Student: The target is a polyhydroxyalkanoic acid system family protein from an unclassified Sphingomonas, possibly just one domain: MTEPIRIDLPHQLGTAGARARVDGAMADIERRLPAAKLADRRWAGDTLFVTVEMMGQKLATRADIHDSRVHLEIELPAILALFASRIREKIAKEGPKLLA

The starting binder is a nanobody: QVQLVESGGGLVQAGGSLRLSCTASGRTFSINAYAWFRQAPGKEREFLATVRVADGSTYYMDSVKGRFTISRDKGKNTVYLQMDSLKPEDTAVYYCTALVLDDMIPLYWGQGTQVTVSS

The predicted pose of the binder on its target:
């Protein structure tokens, strides 16, 4: 079992604004990642749960929405275990652009 | 734009060994890692092991750890799977894969090679 990626993405949208922006981004993410399917998408309070299916593997993702940050927890499949740092860096770089 | 060709499969008795090879062509400079999967009849594909091209680091699933060894020859764009202490439950089609992270993490797949372990 691989350890999940945990990362905070800063924003200035407030909780309601960030929640709306995250909802709006899901379609863009599916379009930009044609090898991935977003499944089991649901909100519980200000937390979004999504299962990402890609390459025959299922990845649990959660996003906790706060006033000035979004906390992400992303499971990686074993095939990506050696690349967690590179994936974290890419999310840290690209994620805030979706919240700007 | 990455092609992979496996070889080395065949029939072997339980307790025996086989070495699989897989050679990549095309955009080989973009390959970050190789991996092996297998699929037995009626079962889902199973990830087995991966090797990072840059430094040769490896990661194995518990089901094969200690029995299988993944390695690569960076200059030949080739990945190997040394399989020792084979068991009948290792019978499957074995697939080589290449991971290209710049392509939004796509995997490229070989055609597969059959490994059959008789009891």
């Amino acid at each position: 079992m691989t350890e999940p990626i945990r990362i905070d993405l800063p924003h200035q949208l407030g909780t309601a604004g960030a929640r709306a922006r995250v909802d709006g981004a899901m379609a863009d993410i599916e379009r930009r990642l044609p090898a991935a399917k977003l499944a089991d998408r649901r909100w519980a309070g200000d937390t979004l749960f999504v299962t990402v299916e890609m390459m025959g593997q299922k990845l649990a993702t959660r996003a906790d929405i706060h006033d000035s940050r979004v906390h992400l927890e992303i499971e990686l499949p074993a095939i990506l275990a050696l690349f967690a740092s590179r994936i974290r860096e890419k999310i840290a770089k690209e994620g805030p652009k979706l919240l700007a | 734009q990455v092609q992979l060709v496996e070889s080395g499969g065949g029939l072997v008795q339980a307790g025996g060994s086989l070495r699989l090879s897989c050679t990549a062509s095309g955009r080989t400079f973009s390959i970050n890692a190789y991996a092996w999967f297998r699929q037995a009849p009626g079962k889902e594909r199973e990830f087995l092991a991966t090797v990072r091209v840059a430094d040769g680091s490896t990661y194995y699933m518990d089901s094969v750890k200690g029995r299988f060894t993944i390695s690569r020859d960076k200059g030949k764009n080739t990945v190997y799977l040394q399989m020792d202490s084979l068991k009948p439950e290792d019978t499957a089609v074995y697939y080589c894969t290449a991971l290209v992270l710049d392509d939004m993490i796509p995997l490229y797949w070989g055609q597969g090679t059959q490994v059959t372990v008789s009891s």

Where do they meet?

Tutor: Mainly at a hydrophobic target loop, Ala78 to Phe83. Numbering each chain sequentially, the binder's Asn32, Ala33, Arg52, Leu99 and Leu101 surround target Phe83, while its Thr50, Arg52 and Tyr59 meet Leu82. Binder Leu107 reaches Met55 on another target loop. No binder here has been made or tested; all structures and binding effects are predictions.

Student: The first trial makes T50L and D102W in the starting design. Better, worse or a tie?

Tutor: Far worse, by prediction, with no reliable pose. Binder Thr50 in CDR2 originally rests against target Leu82, while Asp102 in CDR3 has no steady partner. Both replacements are bulkier and may crowd the site, but their effects can't be separated.

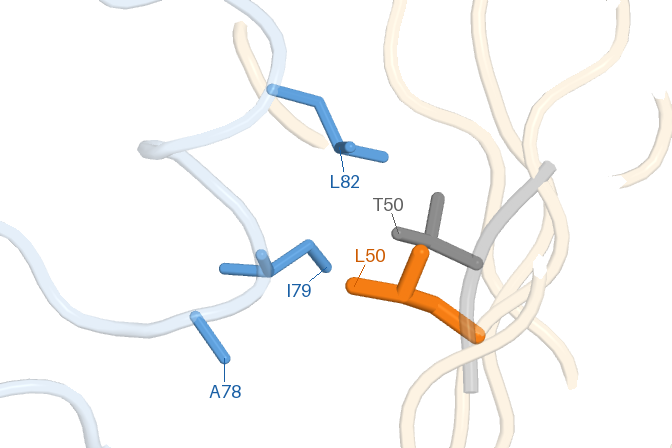
T50L near target Ala78, Ile79 and Leu82, with the old side chain gray, the new one orange and target residues blue. Dashes in these pictures mark polar contacts in a single prediction; the text counts only contacts that most of the models share.

Student: Is Y59K with L101F a downgrade?

Tutor: Yes, a predicted downgrade, and the pose becomes uncertain. Binder Tyr59 normally covers target Ala81 and Leu82, and Leu101 meets Phe83. A charged lysine may suit that greasy surface poorly, or the new phenylalanine may not fit.

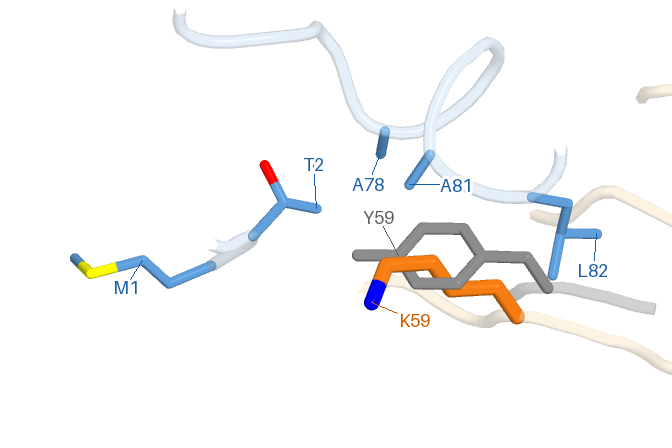
Y59K near target Ala78, Ala81 and Leu82.

Student: If we make R52E and L99G, do we lose affinity?

Tutor: Yes, predicted affinity falls sharply, and no convincing pose remains. Binder Arg52 hydrogen-bonds to the backbone of target Leu82 and lies against Leu82 and Phe83, while binder Leu99 contacts Leu80 and Phe83. Glutamate cannot donate that bond and glycine has no side chain, so either could be responsible.

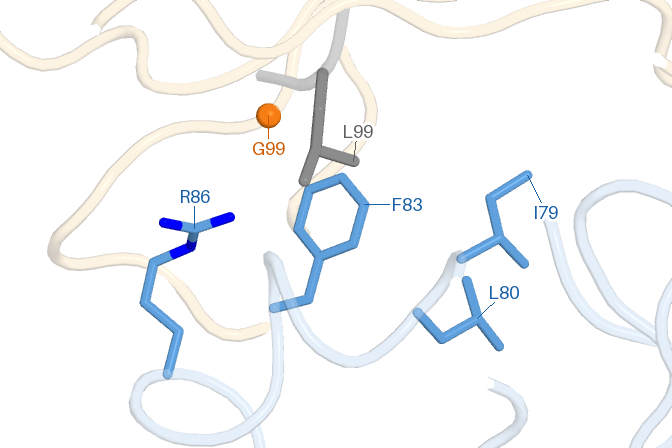
L99G near target Ile79, Leu80 and Phe83.

Student: After P106I, does binding go down?

Tutor: No, it is predicted to go up, making this the working design. Binder Pro106 only grazes target Met55, and isoleucine has no steady contact, so direct packing doesn't explain the gain. However, binder Leu101 gains a backbone hydrogen bond to target Arg86. Removing proline's constraint may let CDR3 settle differently.

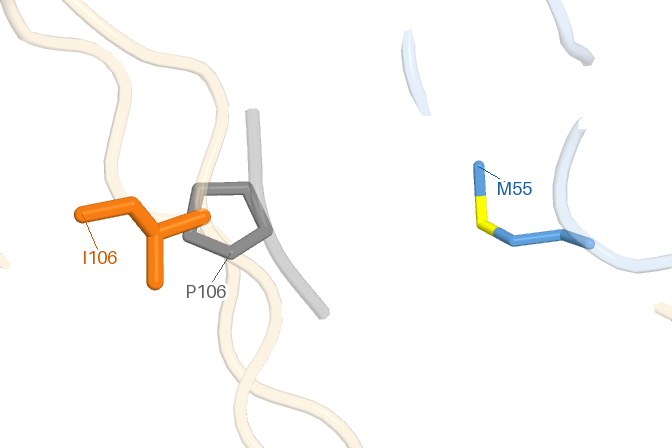
P106I near target Met55.

Student: Would adding L101I and L107F bind better or worse than the working design?

Tutor: Better, in the model, and both carry forward. Binder Ile101 keeps leucine's contacts with target Phe83 and Arg86, including the backbone bond. Where Leu107 reaches only target Met55, Phe107 spans Ala35, Met54, Met55 and Ile79. A broad ring plausibly suits that hydrophobic patch, though neither mutation is tried alone.

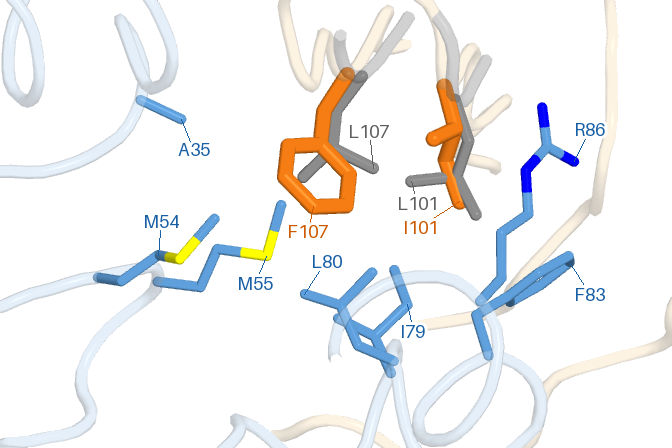
L107F and L101I near target Ala35, Met54, Met55, Ile79, Phe83 and Arg86.

Student: Does S57D make the binder less effective?

Tutor: No, it is predicted to be about equally effective, and the working design keeps serine. Either residue at this CDR2 position just brushes target Leu82, so the charge probably sits at the rim. Binder Tyr59 loses a hydrogen bond to the backbone of target Met1, at little apparent cost.

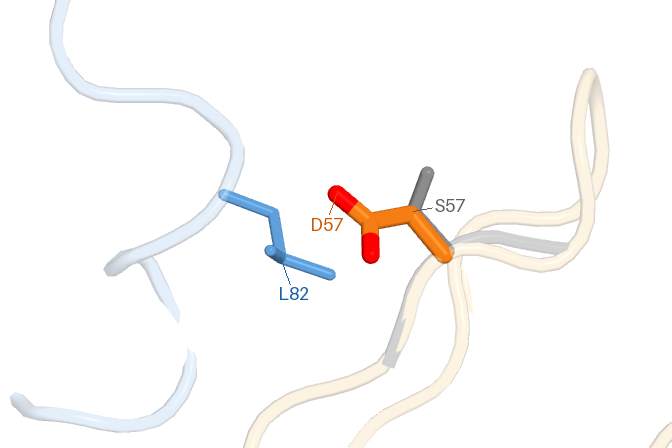
S57D near target Leu82.

Student: How would you tag A33M: better, worse or tie?

Tutor: Worse, as computed. Binder Ala33 in CDR1 sits against target Phe83, and methionine reaches Ile79 as well. But binder Leu99 loses target Phe83, and binder Ile105 loses Leu80. The longer side chain seems to gain its contact by displacing its neighbors.

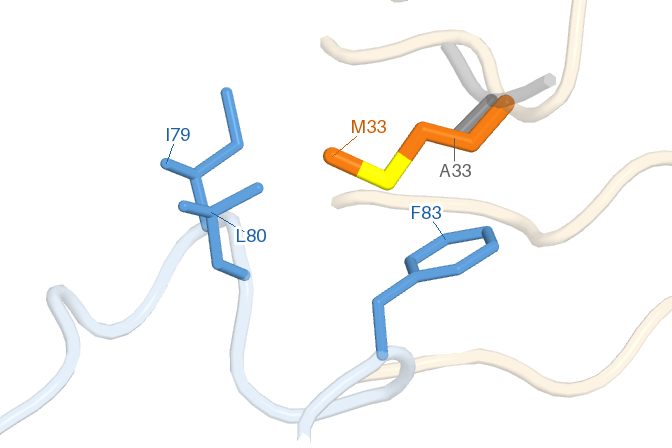
A33M near target Ile79, Leu80 and Phe83.

Student: Should A33P with R52F count as a downgrade?

Tutor: Yes, a large predicted downgrade, with a different pose. Both binder positions leave target Phe83: Pro33 meets Met55, and Phe52 meets Gln57 and Ile79. Arginine's bond to the target Leu82 backbone is gone. These new contacts describe a shifted binder and say little about fit at the original site.

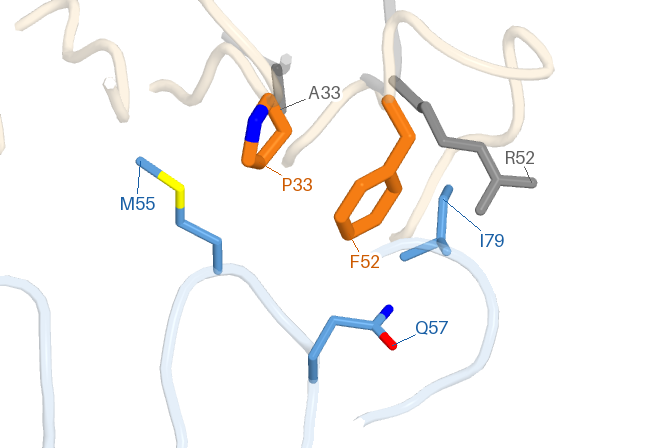
R52F and A33P near target Met55, Gln57 and Ile79, with the old binder laid onto the new pose.

Student: Do we lose affinity by pairing A33P with L99Q?

Tutor: Yes, expected affinity drops steeply, with no dependable pose. Binder Ala33 and Leu99 both ordinarily touch target Phe83, and Leu99 also meets Leu80. Proline may distort CDR1, while glutamine brings a polar amide into a hydrophobic spot. Either could do the damage.

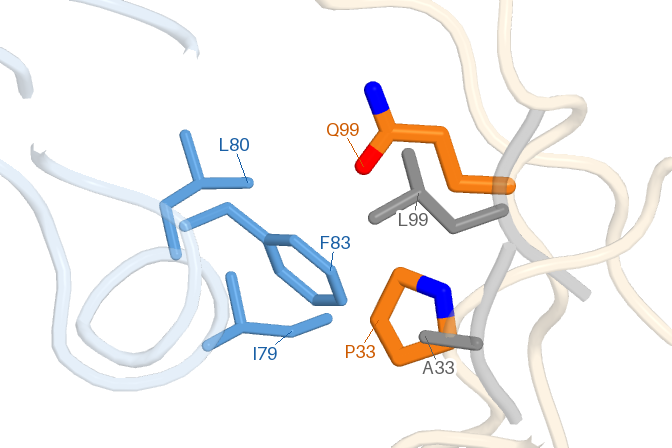
L99Q and A33P near target Ile79, Leu80 and Phe83.

Student: With N32L and A33F, does binding go down?

Tutor: Yes, far down in the prediction, and the binder finds no clear placement. Its Asn32 and Ala33 both border target Phe83. Crowding by phenylalanine would agree with the methionine result at 33, though Leu32 may contribute.

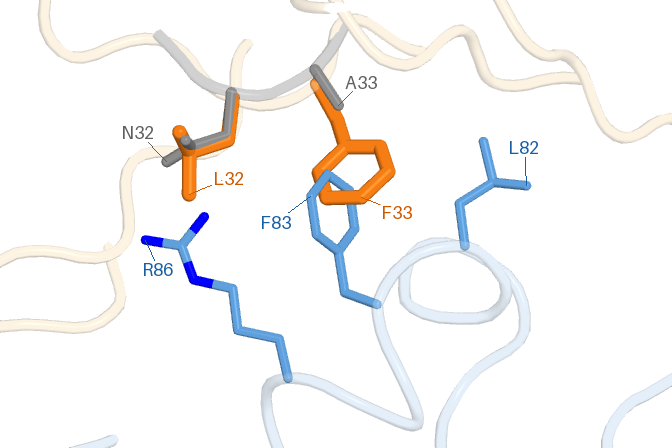
A33F and N32L near target Leu82, Phe83 and Arg86, with the variant laid onto the earlier design's pose.

Student: Would N32Y with D102W bind better or worse?

Tutor: Much worse, the model suggests, without a trustworthy pose. In the working design, binder Asn32 touches target Phe83, and the backbone of Asp102 hydrogen-bonds to target Lys90. Large rings may disturb either contact. Both trials with Trp102 fare badly, but each includes another mutation.

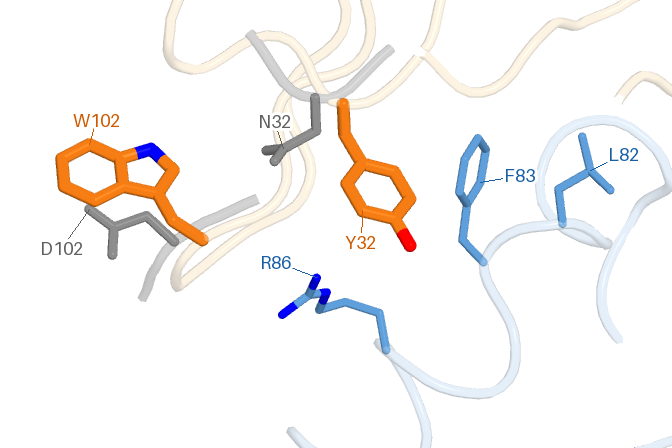
N32Y and D102W near target Leu82, Phe83 and Arg86.

Student: Does R52M alone leave the binder less effective?

Tutor: Yes, far less effective by prediction, and the pose is no longer well defined. Methionine is long enough that it might still touch target Phe83, but it cannot replace arginine's hydrogen bond to the Leu82 backbone. This isolates binder Arg52 and suggests its polar tip matters, consistent with the glutamate and phenylalanine variants.

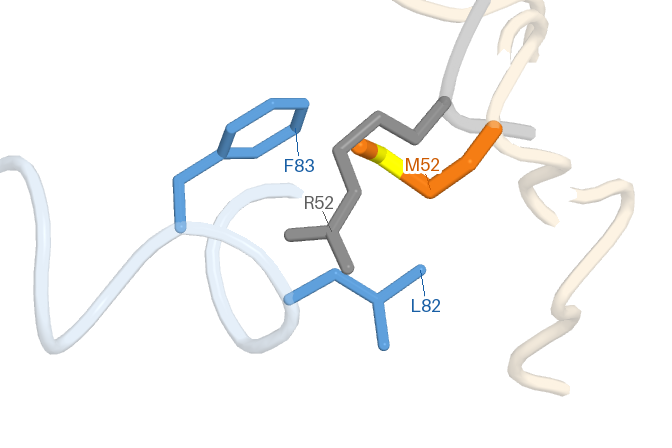
R52M near target Leu82 and Phe83.

Student: Is F107D better, worse or a tie?

Tutor: Predicted worse. Binder Asp107 keeps target Ala35 and Met55 but gives up Met54 and Ile79. Binder Ile105 gains a backbone-to-backbone bond with target Ala35, yet loses Leu80. Binder Leu99 also loses Phe83, and Tyr59 its bond to Met1. A short, charged side chain probably covers this hydrophobic patch poorly.

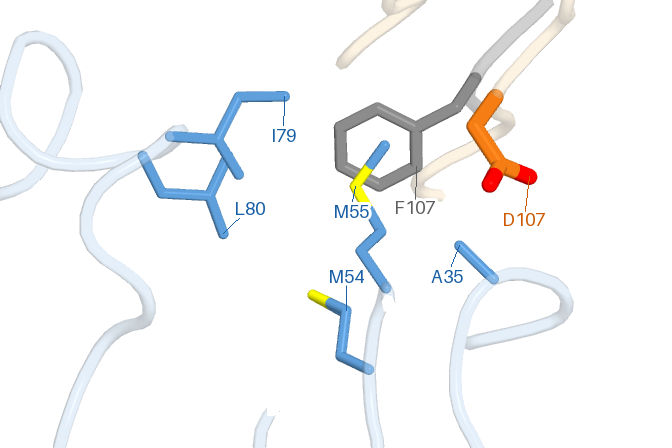
F107D near target Ala35, Met54, Met55 and Ile79.

Student: Would D102G with M104A be a downgrade?

Tutor: No, a predicted upgrade, and it becomes the working design. Binder Gly102 retains the backbone bond to target Lys90, and Ala104 touches Arg32 as methionine does. Nearby, binder Ile105 gains target Ile87 and Ile106 gains Pro34, although Tyr59 loses its bond to Met1. Smaller side chains may let CDR3 nestle closer, but the credit belongs to the pair.

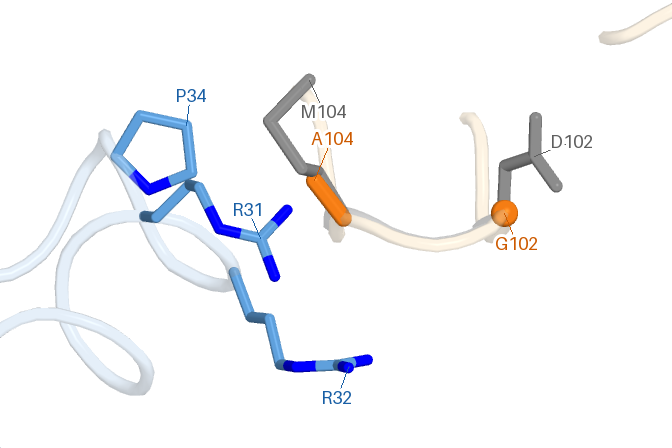
M104A and D102G near target Arg31, Arg32 and Pro34.

Student: If we make Y59L, do we lose affinity?

Tutor: No, modelled affinity holds about level, and tyrosine stays. Binder Tyr59 covers target Ala78, Ala81 and Leu82, whereas leucine only skims the alanines. Binder Ser57 loses Leu82, but Thr50 gains Ile79 and Phe107 gains Leu80, which may compensate.

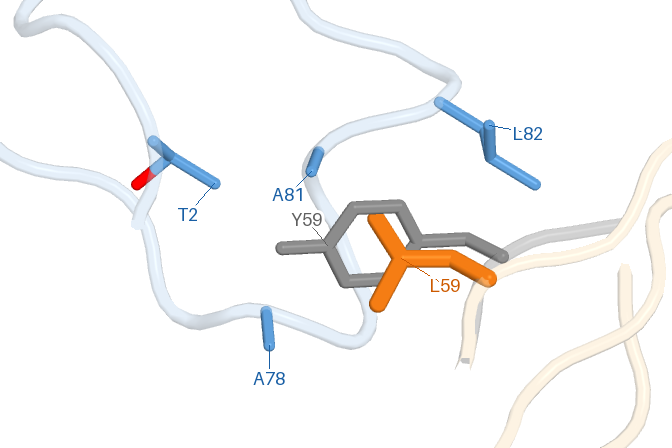
Y59L near target Ala78, Ala81 and Leu82.

Student: After R52F and F107E, does binding go down?

Tutor: Yes, it is predicted to fall a long way, leaving no credible pose. The binder gives up the arginine that bonds to the target Leu82 backbone, and puts a charge where its ring covers Ala35, Met54, Met55 and Ile79. Both changes resemble earlier losses, though their shares here are unknown.

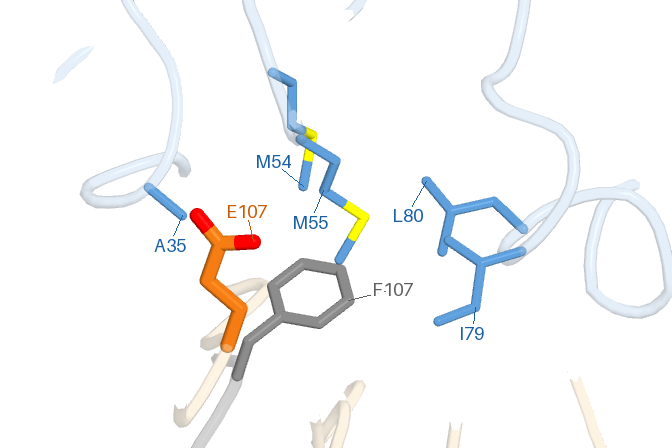
F107E near target Ala35, Met54, Met55 and Ile79.

Student: Which design is best overall?

Tutor: The one carrying L101I, D102G, M104A, P106I and L107F, all in CDR3. It is predicted to bind far better than the start, with a confidently modelled interface.

Its sequence is: QVQLVESGGGLVQAGGSLRLSCTASGRTFSINAYAWFRQAPGKEREFLATVRVADGSTYYMDSVKGRFTISRDKGKNTVYLQMDSLKPEDTAVYYCTALVIGDAIIFYWGQGTQVTVSS

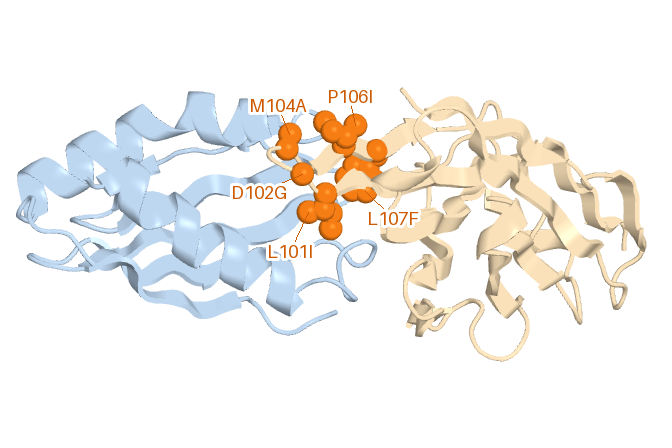
The whole final complex, with the target pale blue, the binder pale orange and side chains that differ from the start as orange spheres.

Student: What does this target want from a binder?

Tutor: The predictions favor close hydrophobic cover of the target loop from Ala78 to Phe83. Keep binder Arg52 for its bond to the Leu82 backbone, and a small residue at 33 beside Phe83. Leu99 and Ile101 supply aliphatic packing there, while framework Phe37 and Phe47 meet Ile79. At binder position 107, the favored side chain is a large hydrophobic ring spanning target Ala35, Met54, Met55 and Ile79.

Along CDR3, the predictions favor isoleucine over proline at 106, and small residues at 102 and 104 as a pair. That loop's backbone bonds to target Arg32, Arg86 and Lys90, while its Ile105 lies against Leu33, Leu80 and Ile87. Binder positions 57 and 59 tolerate aspartate and leucine, respectively. The changes to avoid, on these predictions, are replacing Arg52, adding bulk at 33 and putting a negative charge at 107. Tryptophan at 102 and loss of leucine at 99 also look risky, though they appear only alongside other mutations.